Nanobody mutations against a bacterial phosphotyrosine protein phosphatase I domain-containing protein

Target sequence: MNLLFICSQNKRRSLTAEKIFNGYNGHRAYSAGTESNSRIKVTPGLLKQADIIFCMEKKHVRRIREKYPDIVDGKKLICLNIHDDYEFMDRELQELLESYVYEYIS

Starting nanobody, numbered sequentially along the chain: EVQLVESGGGLVQPGRSLTLSCAASGSNFGIRLMGWYRQAPGKQRELVAAIFRTRTSYADSVKGRFTISRDNAKNSIYLQMNSLRPEDTALYYCARLAILTFEAYYWGQGTQVTVSS

Predicted starting complex, target first:
Amino acid sequence: MNLLFICSQNKRRSLTAEKIFNGYNGHRAYSAGTESNSRIKVTPGLLKQADIIFCMEKKHVRRIREKYPDIVDGKKLICLNIHDDYEFMDRELQELLESYVYEYIS
Amino acid sequence: EVQLVESGGGLVQPGRSLTLSCAASGSNFGIRLMGWYRQAPGKQRELVAAIFRTRTSYADSVKGRFTISRDNAKNSIYLQMNSLRPEDTALYYCARLAILTFEAYYWGQGTQVTVSS
């Protein structure tokens, strides 16, 4: 499956998720941010190719539903409720991501 | 830093029972993949039992005799060991495992279990 991970700036949370899940059990992982200064900004193309969209917080869910309603409608969309408290590849962040995402990708 | 502290080891006769406990420090205990390993003299450390949320798994050598459980309110896991055999003699370790790889990366100090007449 194609897995899209979304946070605000795509520097910490969603980029960590991309790193740890890409290639796991044959899945492909991508990441993007909702903010203008993001490493990779969310695009219609990234949303369209995703089989499951994982947002770190509810504000990210709201942002993509508001901006891309036609694409996001009917997509499987999961909110992980992981706040911006972690550095890139933080061990605790990795375990939260793994624990919450595992059942969708195993 | 995560600390794992085992207790409950001892010397018991074959056929008897023993309960191991492991107390973990740190947050988010309920989401952790936890397990018990053992290392017998001259052998490699082996996974005995693991628990992730409510799912459990066991090594074939202990199925039906050992039961892993957890109490999230006490940040603890347990290993109930029944029908103990001399070959269960080992140093038993509590561990926290990576969910995707099943590799342990936090360990307790170990507690000795000796099964002999």

All structures and binding outcomes here are computed predictions, not measurements.

Q: With the starting nanobody as the reference, what does I99K in CDR3 do?

A: It is predicted to impair binding. Lysine keeps the backbone hydrogen bond to target E98 and still rests against E98 and Y102, but loses isoleucine's contact with target S99. A branched, nonpolar side chain may fit here better.

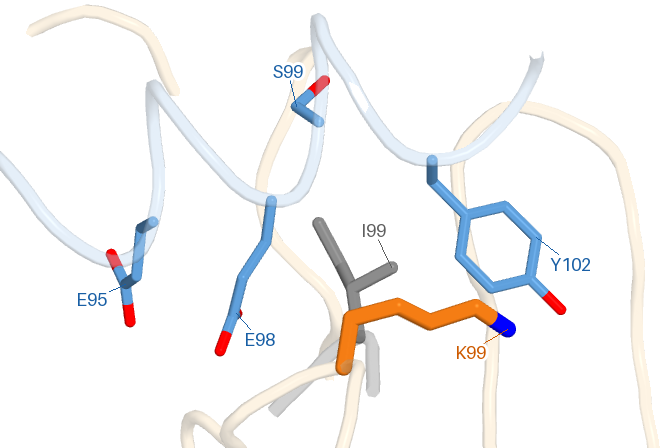
I99K near target E95, E98, S99 and Y102, with the old side chain gray, the new one orange and target residues blue. Throughout, dashed lines are the polar contacts of just the one model drawn; only those that persist from model to model count as bonds in the text.

Q: How does A98N+Y106Q in CDR3 compare with the reference?

A: It ranks lower. Asparagine hydrogen-bonds to target E98, which alanine only grazed, while glutamine gives up a faint contact with target R91. Target E92 gains a hydrogen bond from binder S27 but loses its salt bridge with R32, and binder L100 leaves target Y102. These losses may outweigh the new bonds.

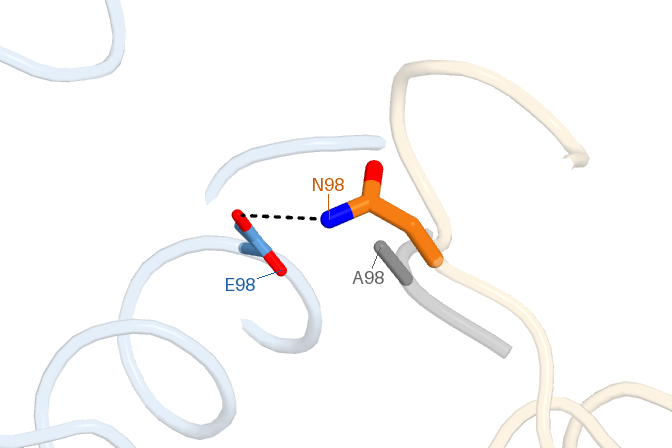
A98N beside target E98.

Q: What happens with R96L in CDR3?

A: Predicted affinity is about the same, and the reference stays. The salt bridge to target E95 disappears, while binder N28 and I31 gain packing against target L96 and E95, respectively, which may compensate.

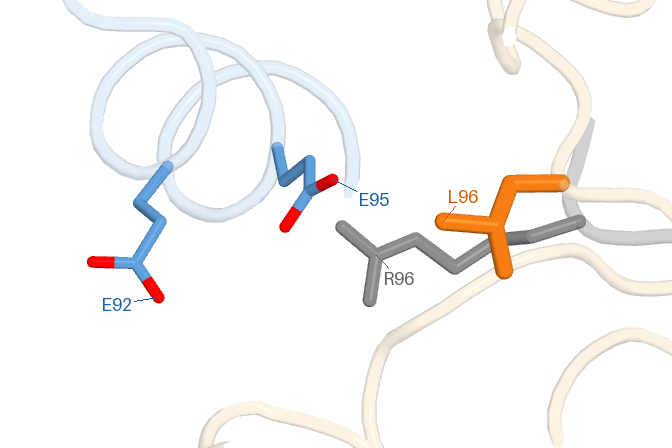
R96L with target E92 and E95.

Q: How does Y105W in CDR3 fare?

A: It is predicted to improve binding and becomes the reference. Tryptophan stays against target R91 and replaces tyrosine's hydrogen bond to target E95 with packing. Binder Y106 also settles against R91. The broader ring may help by covering the nonpolar stems of these charged side chains.

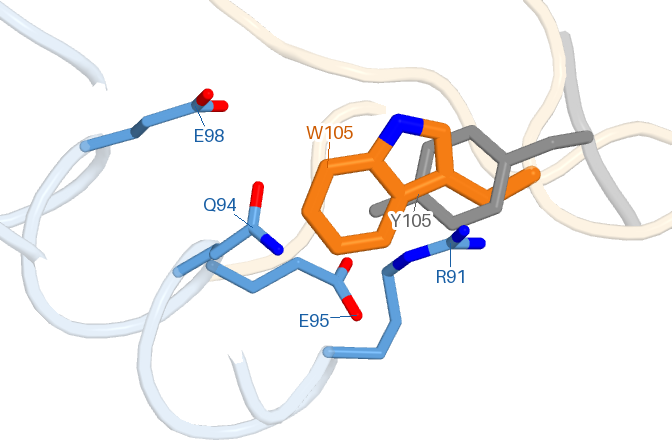
Y105W near target R91, Q94, E95 and E98.

Q: What is the effect of adding A98R+I99V?

A: Predicted affinity increases, and both mutations are carried forward. Where alanine hardly reached the target, arginine forms a salt bridge with E98 and a hydrogen bond with Q94. Valine retains isoleucine's contacts except for target S99. Binder L100 gains a backbone hydrogen bond to target E98, while Y106 loses its packing on target R91. Charge pairing plausibly drives the gain, though neither mutation is tested alone.

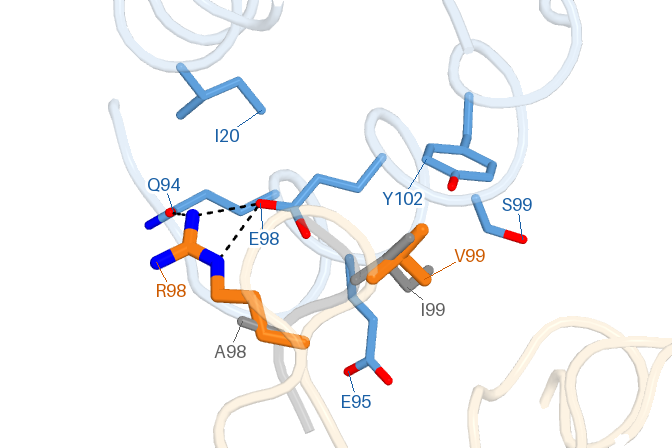
A98R+I99V with target Q94, E95, E98, S99 and Y102.

Q: Where does R32H in CDR1 rank?

A: Lower than the reference. Arginine forms salt bridges with target E92 and E95, whereas histidine merely brushes E95. Shorter and mostly uncharged, histidine seems a poor match for this acidic patch.

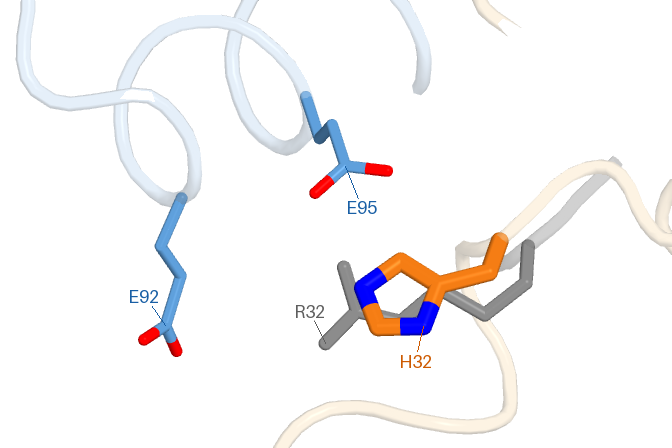
R32H beside target E92 and E95.

Q: What does R53Y+W105S, in CDR2 and CDR3, do?

A: This design is superior by the score and becomes the reference. Tyrosine keeps arginine's hydrogen bond to the backbone of target S99, though not the one to its side chain. Serine trades tryptophan's packing on target R91 for a hydrogen bond to E95. Binder R98 now lies against target E95, and Y106 bonds to target E92. Lost are the links from binder N28, R32 and the L100 backbone to target E92, E95 and E98, respectively. This mixed exchange does not clearly explain the gain or credit either mutation.

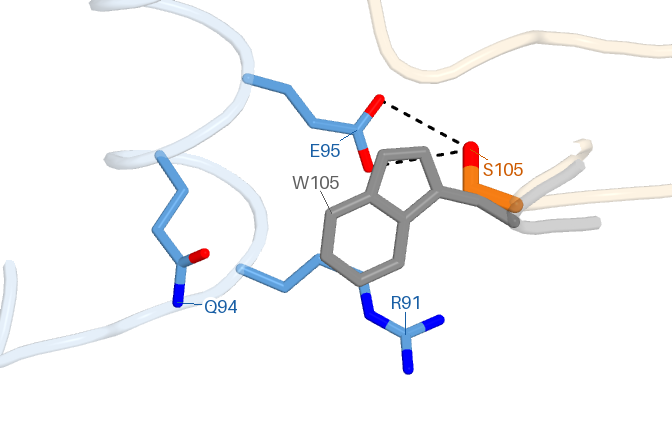
W105S near target R91, Q94 and E95.

Q: How does R98S+S105Q compare?

A: Predicted affinity decreases sharply. Serine loses arginine's salt bridge to target E98, hydrogen bond to Q94 and packing on E95, and glutamine fails to keep the hydrogen bond to target E95. CDR1 gains polar contacts, but CDR3 sheds more of its own at R96, V99 and Y106, suggesting a loosened loop.

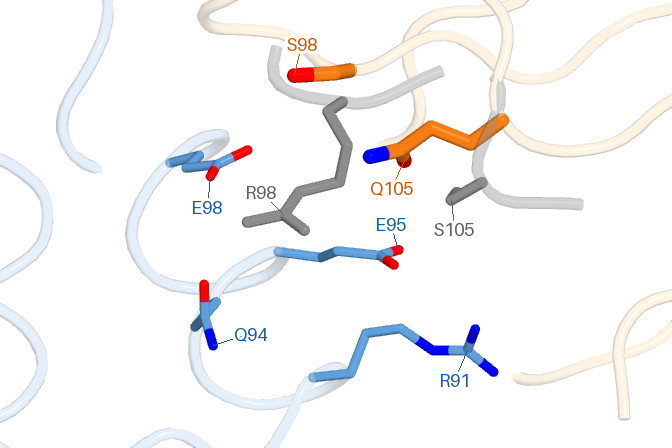
R98S+S105Q with target R91, Q94, E95 and E98.

Q: What follows from R32Y+Y53N?

A: The design is far less likely to bind, by the model. Y32 lies against target E95 and L96 in place of the salt bridge to E92, and N53 loses the bond to the target S99 backbone. Binder F52 also stops packing on S99, and V99 loses its hold on target E98, so the disruption appears to span all three loops.

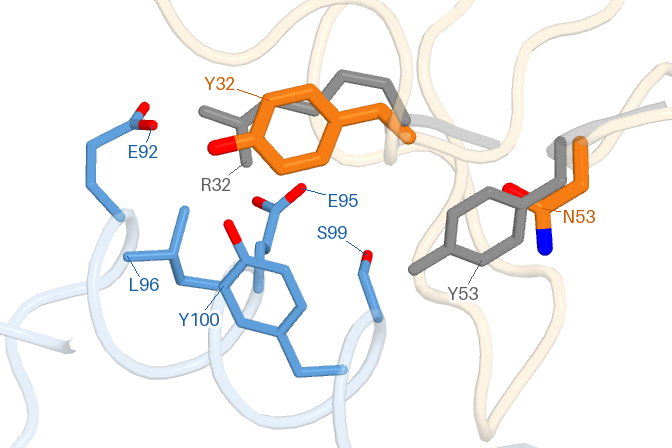
R32Y+Y53N near target E92, E95, L96 and S99.

Q: What does R32I+R98L do?

A: It is predicted to impair binding severely. Isoleucine packs against target E95, and leucine against Q94, E95 and E98, but the arginines' salt bridges to E92 and E98 vanish. Binder R96 also loses its bridge to target E92, and Y53 its bond to target S99. Nonpolar contact seems a poor substitute for charge pairing here.

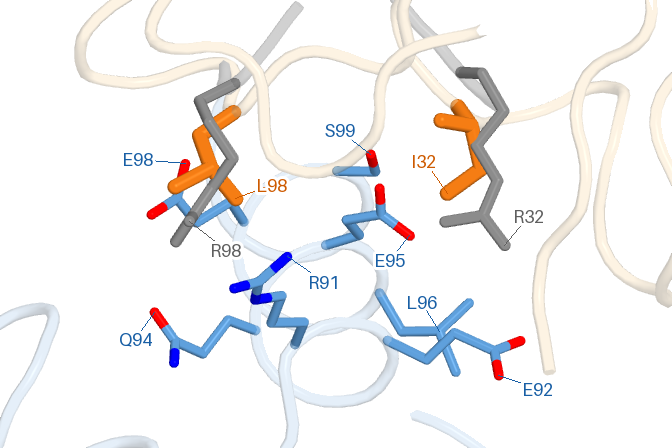
R32I+R98L with target E92, Q94, E95 and E98.

Q: How does N28T+R32Y in CDR1 fare?

A: It is inferior by the score. Threonine loses asparagine's packing on target L96, while tyrosine exchanges the salt bridge to target E92 for contact with E95. Either loss could contribute.

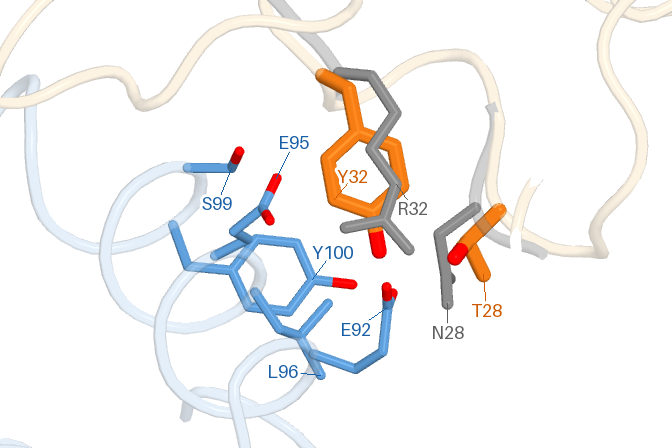
N28T+R32Y near target E92, E95 and L96.

Q: Where does R32Y+Y53L rank?

A: Far lower. Y32 hydrogen-bonds to target E92 and rests on E95, but lacks arginine's charge. Leucine's side chain cannot bond to the target S99 backbone as Y53 did and finds no lasting contact. Binder V99 also loses packing on target E98.

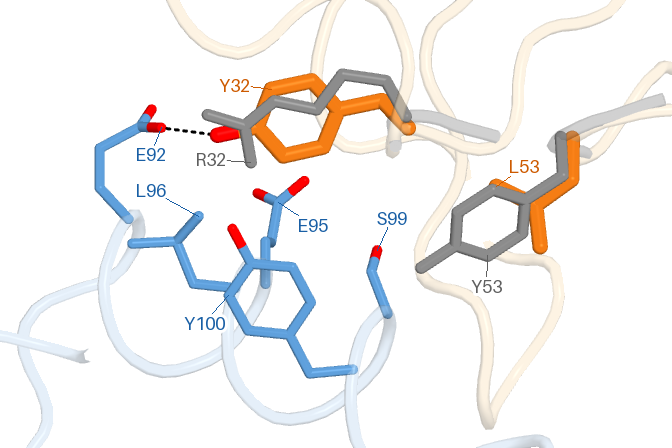
R32Y+Y53L with target E92, E95, L96 and S99.

Q: What is the effect of N28F+R96Y?

A: Predicted affinity decreases greatly. Phenylalanine keeps contact with target L96 and adds E92, but tyrosine forfeits the salt bridges to target E92 and E95. Binder R32 switches from E92 to E95, and S105 and Y106 lose their hydrogen bonds to the target. Since R96L was tolerated earlier, the cause may be tyrosine's bulk, F28, or a greater role for R96 in this reference.

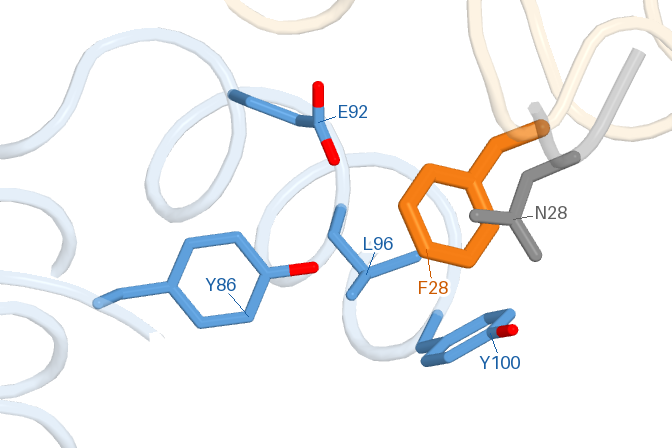
N28F near target Y86, E92, L96 and Y100.

Q: What happens with Y53T alone?

A: It ranks lower. The hydrogen bond to the target S99 backbone is lost and nothing replaces it. Threonine also has a hydroxyl, but is probably too short to reach.

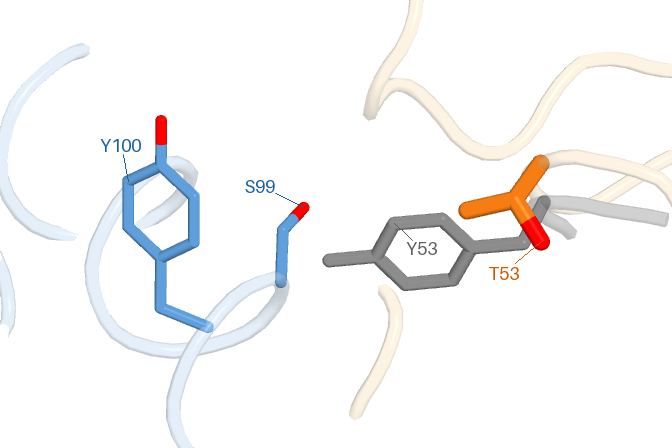
Y53T beside target S99 and Y100.

Q: How does Y53M+L100Y compare?

A: By the model, it is much less likely to bind. Methionine only skims target S99, losing the hydrogen bond. The new tyrosine keeps leucine's contacts with target F21, Y24, E98 and Y102 and bonds to the backbone of E98 and Y102. Binder R98 gains a salt bridge to target E95, but V99 shifts from target E98 to S99. The loss at position 53, or displacement by the larger ring, may outweigh the additions.

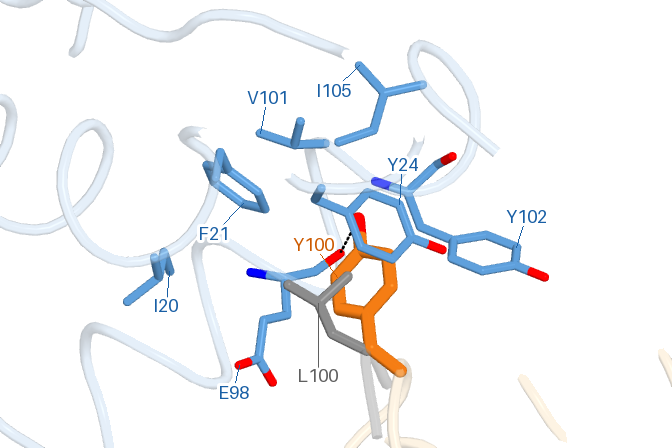
L100Y among target F21, Y24, E98 and Y102.

Q: What does G30S+R32Y in CDR1 do?

A: It is predicted to impair binding. Binder position 30 has no stable target contact before or after. The likelier cause is Y32, which packs against target E95 but offers E92 only a hydrogen bond instead of a salt bridge.

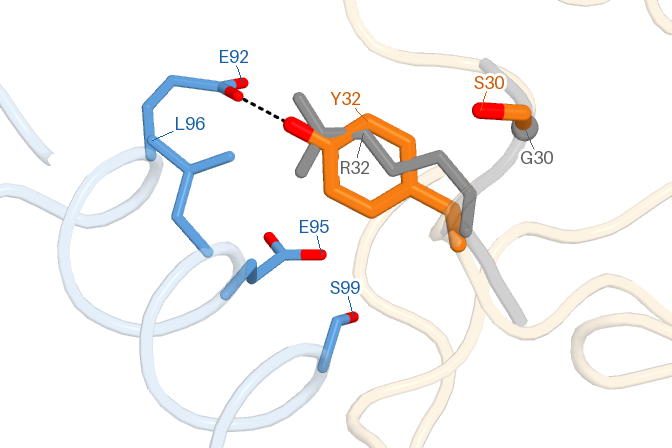
G30S+R32Y with target E92, E95, L96 and S99.

Q: How does R32Y+S57N fare?

A: This design is inferior by the score. Neither residue at CDR2 position 57 engages the target steadily. Y32 again swaps the salt bridge to target E92 for a hydrogen bond and packing on E95, which suggests that the charge matters.

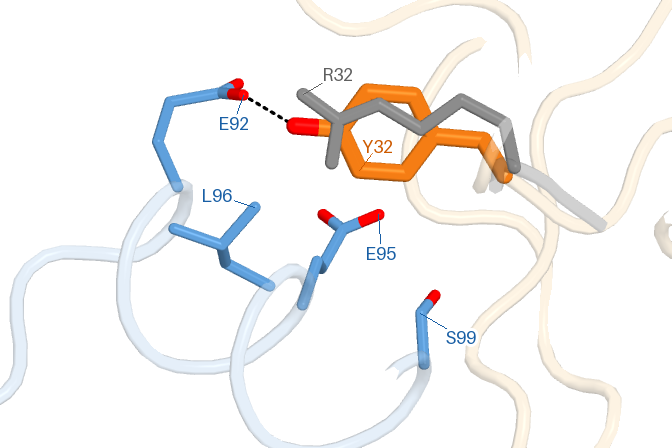
R32Y near target E92, E95, L96 and S99.

The best design overall is R53Y+A98R+I99V+Y105S, which ranks far higher than the start and has a confidently predicted interface.

Final sequence: EVQLVESGGGLVQPGRSLTLSCAASGSNFGIRLMGWYRQAPGKQRELVAAIFYTRTSYADSVKGRFTISRDNAKNSIYLQMNSLRPEDTALYYCARLRVLTFEASYWGQGTQVTVSS

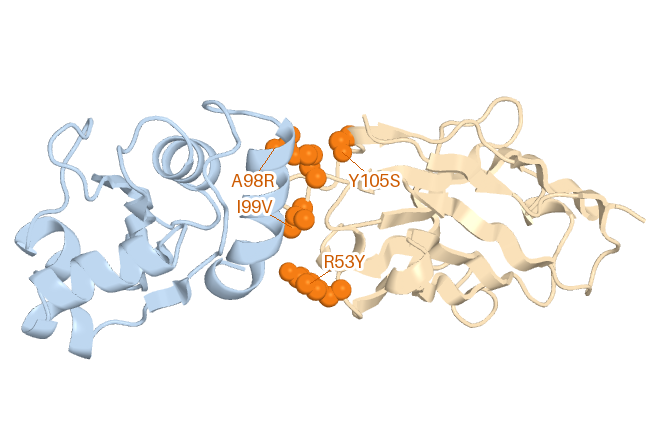
The final complex, with the target pale blue, the binder pale orange and side chains that differ from the start as orange spheres.

The predictions favor a binder that meets the target's acidic helix with arginines: R32 at target E92, R96 at E92 and E95, and R98 at E98. The case is strongest for R32, as every design replacing it ranks lower, and weaker for R96, which is dispensable in the starting design. Binder position 53 appears to need a long hydrogen-bond donor, such as tyrosine or arginine, to reach the target S99 backbone.

Around these, the favored design sets nonpolar I31, F52, V99 and L100 against a target surface that includes L96, S99, Y102, F21 and Y24, while the hydroxyl-bearing binder residues S105 and Y106 bond to target E95 and E92. The predictions argue against removing the charges at binder positions 32 and 98, placing short or nonpolar side chains at 53, and adding contacts at the expense of V99's hold on target E98.